A loop tyrosine of adenine phosphoribosyltransferase from Erysipelotrichia sits where the heavy chain (HC) and light chain (LC) of an antibody Fv converge on this target. Every structure and binding effect described here is a computer prediction, not a measurement.

Target: MNKKQQVILEVDQHVRSIPDFPKPGVLFKDIVPVFEHIDYCQKVIDVMLDELKENKIEFNKIVCPEARGFLFGVPLGLATKTGVVLARKANKLPLPGTKISYELEYGIEALEISKDSIQPGDKVLIVDDLLATGGSAKALGQIIELNKAEVSGVLFYLELTPLKGREALSKYKVLSIVPIET

Starting Fv: VH: QVQLQESGPGLVKPSETLSLTCTVSGGSINFYIYLWGWIRQPPGKGLEWIGSINYKGVTYYNPSLKSRVTISVDTSKNQFSLKMNSMTAADTAVYYCAREHTLVESFSEWEQLDFFLYWGQGTLVTVSS VL: QSALTQPPSVSGAPGQRVAISCTGSSAYIGDDNPVHWYQQLPRTAPKLLIYGNDKRASGVPDRFSGSQSGTSASLVITGLQPEDEADYFCQSFSDSTGYTVFGTGTKVTVL

A model of the two together, with the target as the first chain:
Amino acid sequence: MNKKQQVILEVDQHVRSIPDFPKPGVLFKDIVPVFEHIDYCQKVIDVMLDELKENKIEFNKIVCPEARGFLFGVPLGLATKTGVVLARKANKLPLPGTKISYELEYGIEALEISKDSIQPGDKVLIVDDLLATGGSAKALGQIIELNKAEVSGVLFYLELTPLKGREALSKYKVLSIVPIET
Amino acid sequence: QVQLQESGPGLVKPSETLSLTCTVSGGSINFYIYLWGWIRQPPGKGLEWIGSINYKGVTYYNPSLKSRVTISVDTSKNQFSLKMNSMTAADTAVYYCAREHTLVESFSEWEQLDFFLYWGQGTLVTVSS
Amino acid sequence: QSALTQPPSVSGAPGQRVAISCTGSSAYIGDDNPVHWYQQLPRTAPKLLIYGNDKRASGVPDRFSGSQSGTSASLVITGLQPEDEADYFCQSFSDSTGYTVFGTGTKVTVL
């Protein structure tokens, strides 16, 4: 078992599966305990950095969505000395910016980044906690490209593989640390 | 895309057991994020939730029906099933299976919702001598 | 406390506005009990229309809107079209019991 796999197994012991929350039969996967132990948080960030290096992902900007996206984006920004741009739900920003709507399996959401936060020629890493259907990351990719920048990669901690979000992001280099197949 | 299809007998005699199966295609039932539900609709009447089950077989039932209902899951066949004992004429209804979405990602958050997104086309079950 | 109650029917001419109420106890409609709405065309399965009180499901025209206040929820159809003639159901679950409940249903007639 390699060093990456050992770290993943160690951190996974702190991802809590809470049965019957909020109702009987529902399983809630809780990543909060990972962040309650800063050593485990550091190990997660180190694995993500190694993954970026191994795949030769070069970037001068990070974009991450609120709220859980910046739990990973900000530490990565600190570790790489890279600026972090927060994506918000549409109409939550004090300065109007670039908006895009995206479809979910059941509805429509909209994301926005601040005016001038992404500059032409930027090489942007998209970071979030979870790859589900890929809709939010695809929308962020479109926002970045509308600002004449490029997506250098898309990085997630968890991937819900049955939702096929990787296929929705096939235009980009997609990296995930922990696939969840069931 | 995900499709659900009910199968089973359309006619059940009074006091006998209804047995229905829902076959899921275009997606896996062996996945923790969803529940799988049975809902029925008597002719000309409203919808009644019967019960739900998760991929590991954890069930939850409408209390008015609980004493005579069993829902089961077979992830290897990508199916879940309904058995309802002691059928009466009042149980004549269209029976639907549906995928239930309870924890829904919205932006970078989990929302605690509980809606039925994909439904089977329904099967009429008539209880008659 | 009773289930979710809806008017049995409402009607309007094409282009008009109709509203459907869904009322219940605080166990089923409140700050922590989002209400969902379904459209059921004749001889078809219900289709999700509004979720989480006020969000439109995929493919639903913007003439459909939902809201919730107190122990009441509302579905509004503006610019009523002939194809909107259907049965409409609200739905929630109780966070104290976990029971899922559908409203009594409303038939919308387009005149």
């Amino acid at each position: 078992m390699n060093k990456k796999q050992q770290v993943i197994l160690e951190v996974d012991q702190h991802v809590r599966s809470i049965p019957d929350f909020p109702k009987p039969g529902v399983l809630f996967k809780d990543i909060v305990p990972v962040f309650e132990h800063i050593d485990y948080c550091q190990k997660v960030i180190d694995v993500m950095l190694d993954e970026l290096k191994e795949n030769k992902i070069e970037f001068n900007k990070i974009v991450c969505p609120e709220a859980r996206g910046f739990l990973f984006g900000v530490p990565l920004g600190l570790a790489t000395k890279t600026g972090v741009v927060l994506a918000r739900k549409a109409n939550k920003l004090p300065l109007p910016g670039t908006k895009i709507s995206y479809e979910l399996e059941y509805g429509i959401e909209a994301l926005e980044i601040s005016k001038d936060s992404i500059q032409p020629g930027d090489k942007v890493l998209i970071v979030d906690d979870l790859l589900a259907t890929g809709g939010s990351a695809k929308a962020l990719g479109q926002i970045i490209e509308l600002n004449k920048a490029e997506v250098s990669g898309v990085l997630f901690y968890l991937e819900l593989t049955p939702l096929k979000g990787r296929e929705a992001l096939s235009k980009y280099k997609v990296l995930s640390i922990v696939p969840i197949e069931t | 895309q995900v499709q659900l299809q009910e199968s089973g007998p359309g006619l059940v005699k009074p006091s006998e057991t209804l047995s229905l199966t829902c076959t899921v295609s275009g997606g896996s039932i062996n996945f923790y994020i969803y529940l799988w539900g049975w809902i029925r609709q008597p002719p000309g009447k409203g919808l009644e939730w019967i019960g739900s089950i998760n991929y590991k077989g954890v069930t939850y039932y409408n209390p008015s029906l609980k004493s005579r209902v069993t829902i089961s899951v077979d992830t290897s066949k990508n199916q879940f099933s309904l058995k309802m004992n002691s059928m009466t004429a009042a149980d004549t209804a269209v029976y639907y299976c549906a995928r239930e979405h309870t924890l829904v990602e919205s932006f970078s958050e989990w929302e605690q919702l509980d809606f039925f997104l994909y439904w089977g086309q329904g099967t009429l079950v008539t209880v008659s001598s | 406390q009773s289930a979710l109650t809806q008017p049995p029917s409402v009607s309007g001419a094409p282009g008009q506005r109709v509203a459907i109420s869904c009322t219940g106890s605080s166990a089923y409609i409140g700050d922590d009990n989002p209400v969902h709405w379904y459209q059921q065309l004749p001889r078809t399965a219900p289709k999700l229309l509004i979720y989480g009180n006020d969000k439109r499901a995929s493919g639903v025209p913007d003439r459909f809107s939902g809201s919730q206040s107190g122990t009441s929820a509302s579905l509004v159809i503006t610019g009523l079209q002939p194809e909107d003639e259907a049965d409409y159901f609200c739905q929630s679950f109780s966070d104290s019991t976990g029971y899922t409940v559908f409203g009594t249903g409303t038939k919308v007639t387009v005149l």

Numbering is sequential along each chain, and residues without an HC or LC label belong to the target. That tyrosine, Tyr106, meets CDR-H3 and the LC, while CDR-H3 also reaches toward Arg68. CDR-H1 covers Leu160 and Leu163, and several loops surround Lys23. Each mutant is built on and compared with the template, the best design so far.

HC L35W + H101D leaves the modelled interface about level. HC Trp35 keeps the leucine's packing on Gly25 and Val26 and adds Lys23, but HC Asp101 puts negative charge near Glu105. The effects may cancel, and neither edit is kept.

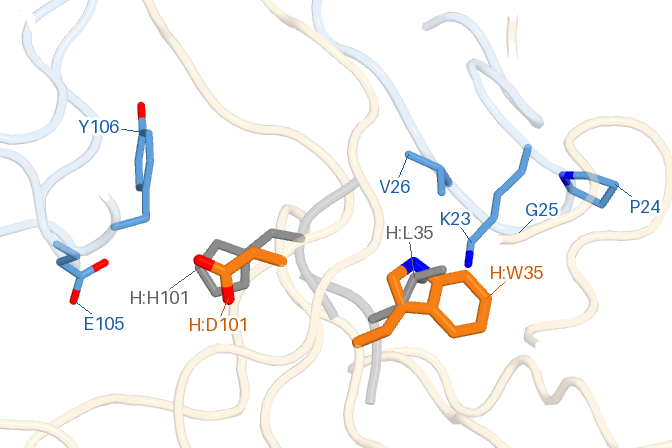
HC L35W + H101D near Lys23, Val26 and Glu105, with old side chains gray, new ones orange and target residues blue. Dashes in these pictures mark polar contacts in a single prediction; some don't hold up in repeat predictions, and the text doesn't count them.

LC S94D + G98A performs much like the template in silico. LC Ala98 gains packing and a backbone hydrogen bond with Lys23, while LC position 94 stays out of steady contact. The added contacts bring no evident benefit, so the template stands.

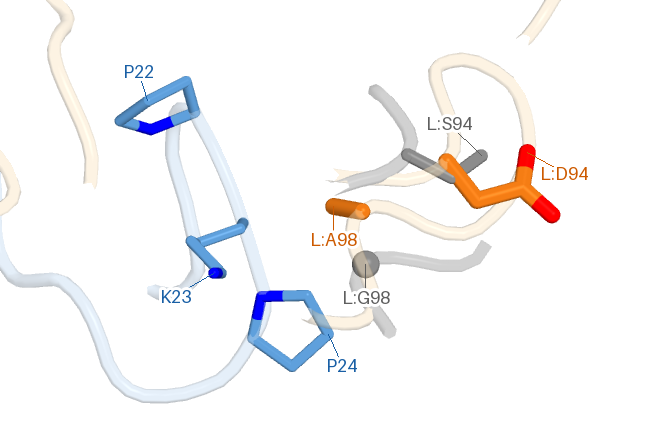
LC S94D + G98A with Pro22, Lys23 and Pro24.

With HC D114T + LC F93Y, the modelled interface holds roughly steady. HC Thr114 gives up the aspartate's salt bridge to Lys23, and LC Tyr93 begins packing against that lysine, possibly compensating. Neither edit is retained.

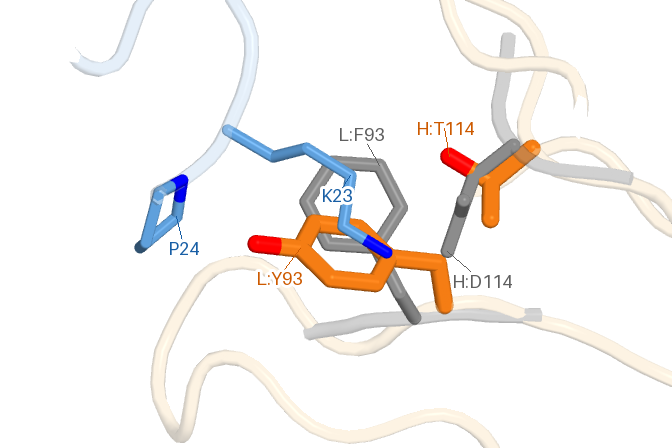
HC D114T + LC F93Y with Lys23 and Pro24.

HC I33F + LC F93L outperforms the template in silico and replaces it. Neither old side chain touches the target consistently, whereas HC Phe33 rests on Leu160 and Leu163, and LC Leu93 on Pro22 and Lys23. An aromatic ring plausibly suits the leucine patch, though either edit could be responsible.

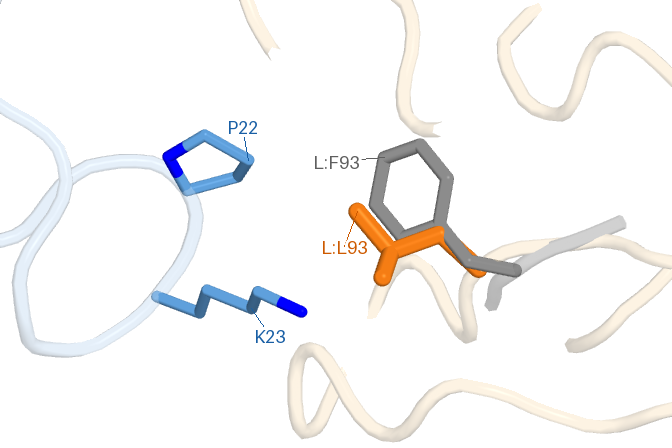
LC F93L beside Pro22 and Lys23.

HC Y60R + LC S58Y underperforms in silico. LC Tyr58 keeps the backbone hydrogen bond to Tyr106 and adds packing and a bond to Glu103. HC Arg60, however, retains Pro24 but loses Lys23, and its positive charge may be unwelcome near that lysine.

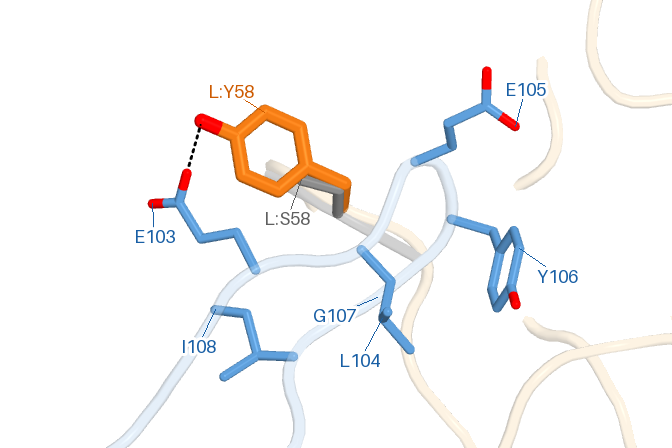
LC S58Y along the target segment from Glu103 to Ile108.

With HC N30E + F33L, the modelled interface deteriorates. HC Glu30 makes firmer contact with Thr182, but HC Leu33 only grazes Leu160 and Leu163, and HC Tyr34 loses Leu163. The smaller side chain probably covers this hydrophobic patch less well.

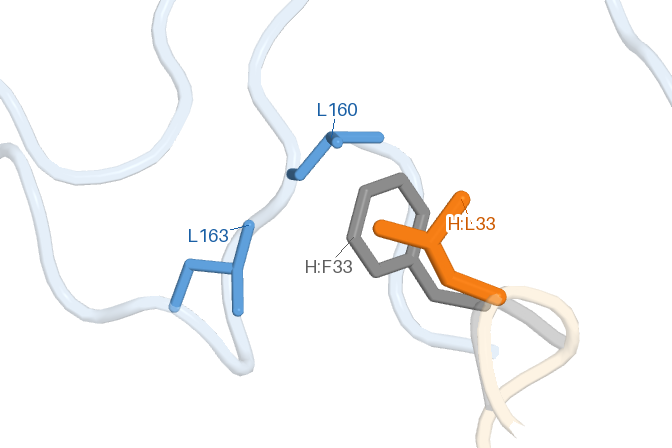
HC F33L beside Leu160 and Leu163.

The HC V58T + T102Y mutant underperforms in silico. HC Tyr102 adds Pro22 to the existing Val26 contact, while the more polar HC Thr58 keeps Gly25 but loses Pro24. HC Tyr32 also leaves Leu27 and Lys29, so the losses may outweigh the new packing.

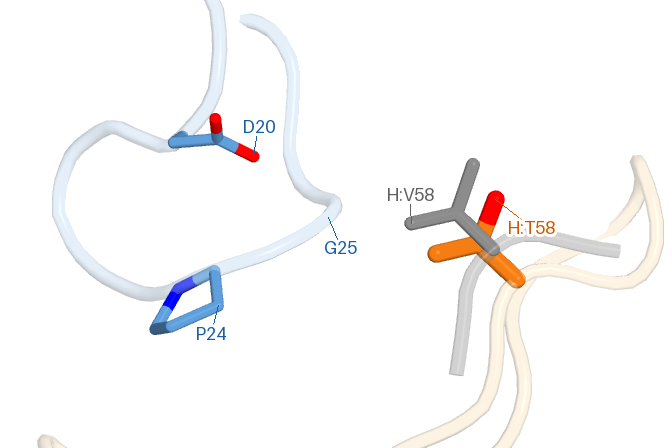
HC V58T with Asp20, Pro24 and Gly25.

For HC E105P + LC S94D, the modelled interface deteriorates. HC Pro105 preserves the backbone hydrogen bond to Tyr106 but loses the glutamate's packing on Leu104. LC Asp94 again makes no stable contact, so the likelier cause is the proline, which may also constrain CDR-H3.

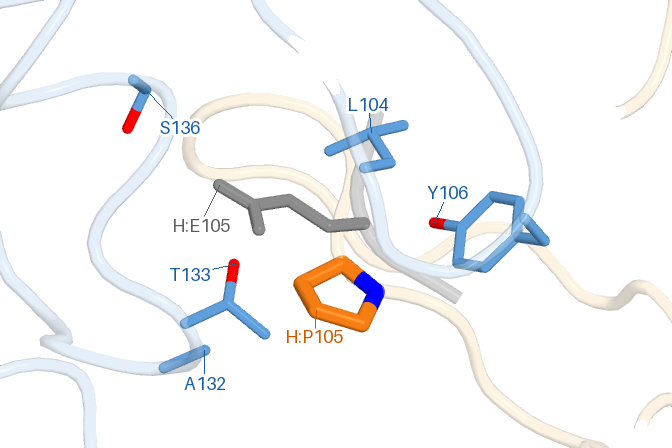
HC E105P with Leu104, Tyr106 and Ala132.

HC Y34W + Y55N underperforms the template in silico. HC position 34 still lies against Leu163, and HC position 55 still only brushes Thr182, so these contacts do not explain the result. Elsewhere, some contacts with Phe21, Pro24 and Arg68 disappear as others form.

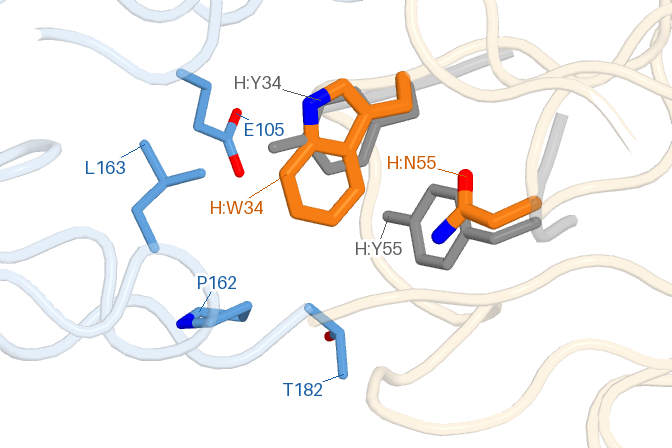
HC Y34W + Y55N with Pro162, Leu163 and Thr182.

Under HC E109T + Y118I, the modelled interface deteriorates. HC Thr109 largely loses the glutamate's packing on Ala67 and Arg68, and HC Ile118 gives up the tyrosine's hydrogen bond and close contact with Glu105. Both replacements appear too short to reach their partners well.

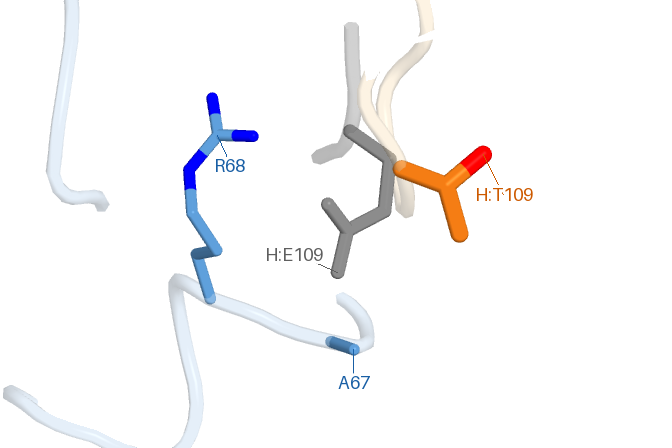
HC E109T beside Ala67 and Arg68.

HC F31M + S108Q underperforms by a wide margin in silico. No reliable binding geometry emerges, so the new contacts are unknown. In the template, HC Phe31 covers Leu160, Pro162, Leu163 and Thr182, while HC Ser108 nestles against Pro65 and Arg68 and hydrogen-bonds to Glu66, Gly69 and Asp128. Losing the ring, crowding the serine's niche, or both could be to blame.

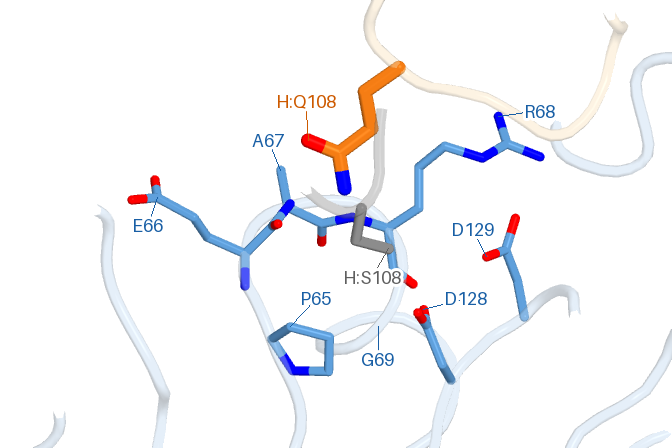
HC S108Q laid onto the template's pose, among Pro65 to Gly69, Asp128 and Asp129.

With HC F31L + LC Y51P, the modelled interface deteriorates sharply. HC Leu31 holds Pro162 and Thr182 but loses Leu160 and Leu163, and LC Pro51 holds Tyr106 but loses Gly107. Uncovering the leucine patch is probably costly, and proline may also distort the framework.

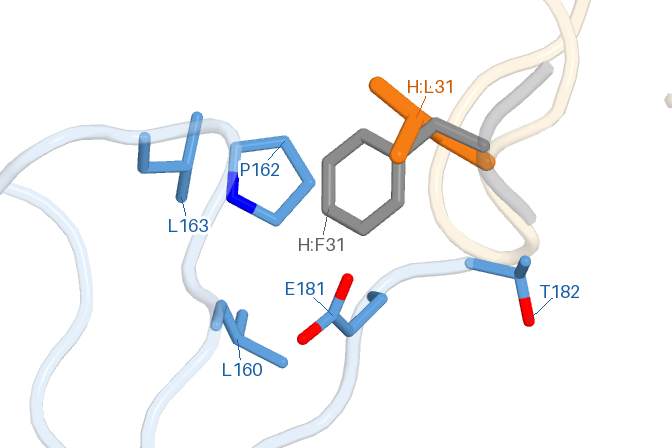
HC F31L with Leu160, Pro162, Leu163 and Thr182.

HC F31L + LC G98E heavily underperforms in silico, and the Fv cannot be placed with confidence. It again lacks the HC Phe31 ring and carries a charge where glycine skims Pro22 and Lys23. Every mutant replacing that ring fares far worse, suggesting that it matters, although it is never edited alone.

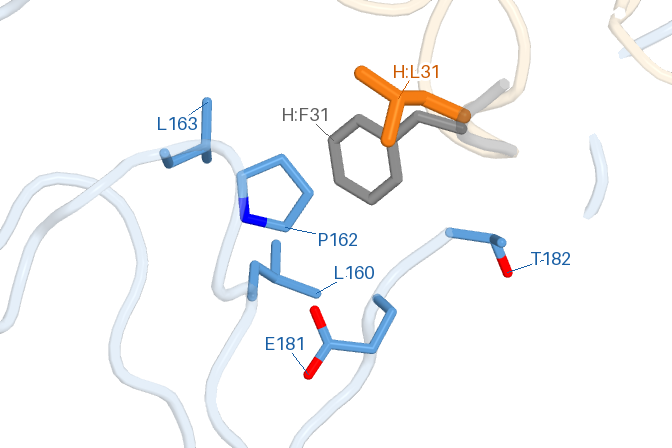
HC F31L near Leu160, Leu163, Glu181 and Thr182.

With HC F107Y + LC S58T, the modelled interface improves, and both edits enter the template. HC Tyr107 keeps the ring's packing on Lys89, Glu109 and Leu111, while its hydroxyl bonds to the Ala110 backbone and its own backbone to Ala67 and Glu109. LC Thr58 retains the Tyr106 bond, adds bonds to the Leu104 and Gly107 backbones, and leans on Glu103 and Gly107. Both modest enlargements seem to suit accessible target backbone.

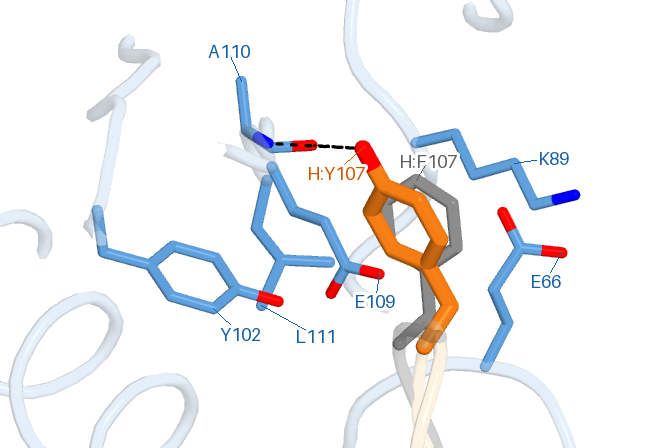
HC F107Y among Lys89, Glu109, Ala110 and Leu111.

HC S108G + LC L93F outperforms in silico and becomes the template. HC Gly108 keeps the backbone bond to Arg68 but sheds the serine's bonds to Asp128 and Asp129, and the restored LC Phe93 loses Pro22 and Lys23. These losses do not explain the gain. Glycine may let the loop settle into a tight space, which would also fit the glutamine result.

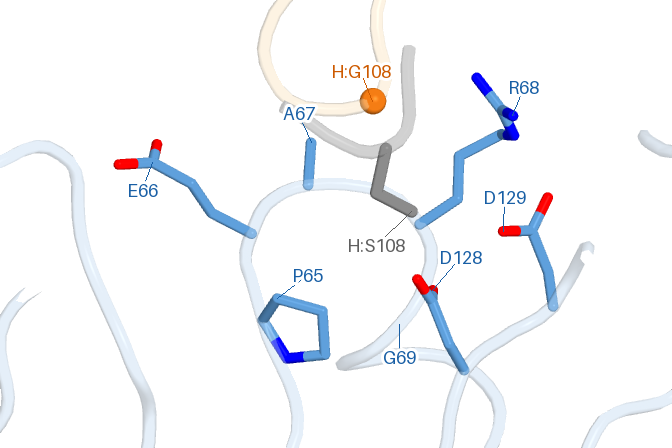
HC S108G with Arg68, Asp128 and Asp129.

For LC Y51R + G98W, the modelled interface improves, and both edits are kept. LC Arg51 loses Gly107 but stays against Tyr106 and hydrogen-bonds to its backbone, while LC Thr58 exchanges its Tyr106 bond for one to the Glu105 backbone. LC Trp98 lies on Pro22 and Lys23, where glycine makes scant contact, plausibly filling a gap.

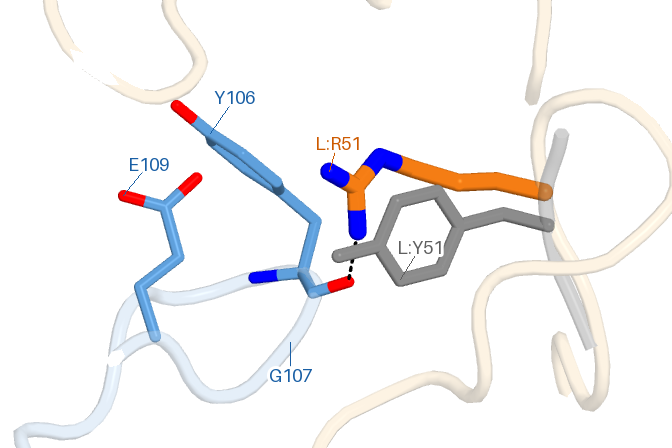
LC Y51R with Tyr106, Gly107 and Glu109.

The best design carries HC I33F + F107Y + S108G and LC Y51R + S58T + G98W. It far outperforms the starting Fv in silico, with a confidently predicted interface.

Final Fv: VH: QVQLQESGPGLVKPSETLSLTCTVSGGSINFYFYLWGWIRQPPGKGLEWIGSINYKGVTYYNPSLKSRVTISVDTSKNQFSLKMNSMTAADTAVYYCAREHTLVESYGEWEQLDFFLYWGQGTLVTVSS VL: QSALTQPPSVSGAPGQRVAISCTGSSAYIGDDNPVHWYQQLPRTAPKLLIRGNDKRATGVPDRFSGSQSGTSASLVITGLQPEDEADYFCQSFSDSTWYTVFGTGTKVTVL

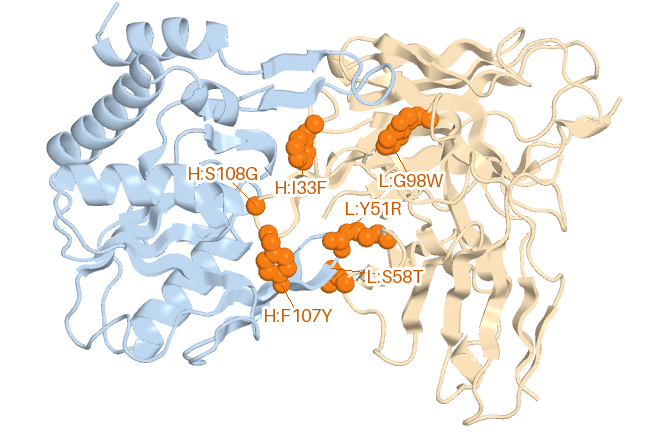
The final complex, with the target pale blue, the Fv pale orange and side chains that differ from the start as orange spheres.

The predictions favor aromatic cover of Leu160 and Leu163 by HC Phe31 and HC Phe33, supported by HC Tyr32 and HC Tyr34. In CDR-H3 they favor HC Tyr107, which combines packing with hydrogen bonding, followed by a tiny residue at HC 108. Around Glu105 and Tyr106 they favor hydrogen-bond donors: HC Tyr118, LC Arg51 and LC Thr58, with a salt bridge from HC Arg99. Lys23 is met by the acidic HC Glu100 and HC Asp114 and by the broad ring of LC Trp98.

They disfavor non-aromatic replacements at HC 31 and 33, bulk at HC 108, shorter side chains at HC 109 and 118, and proline at HC 105 or LC 51. Because the edits come in pairs, each single-position preference remains an inference.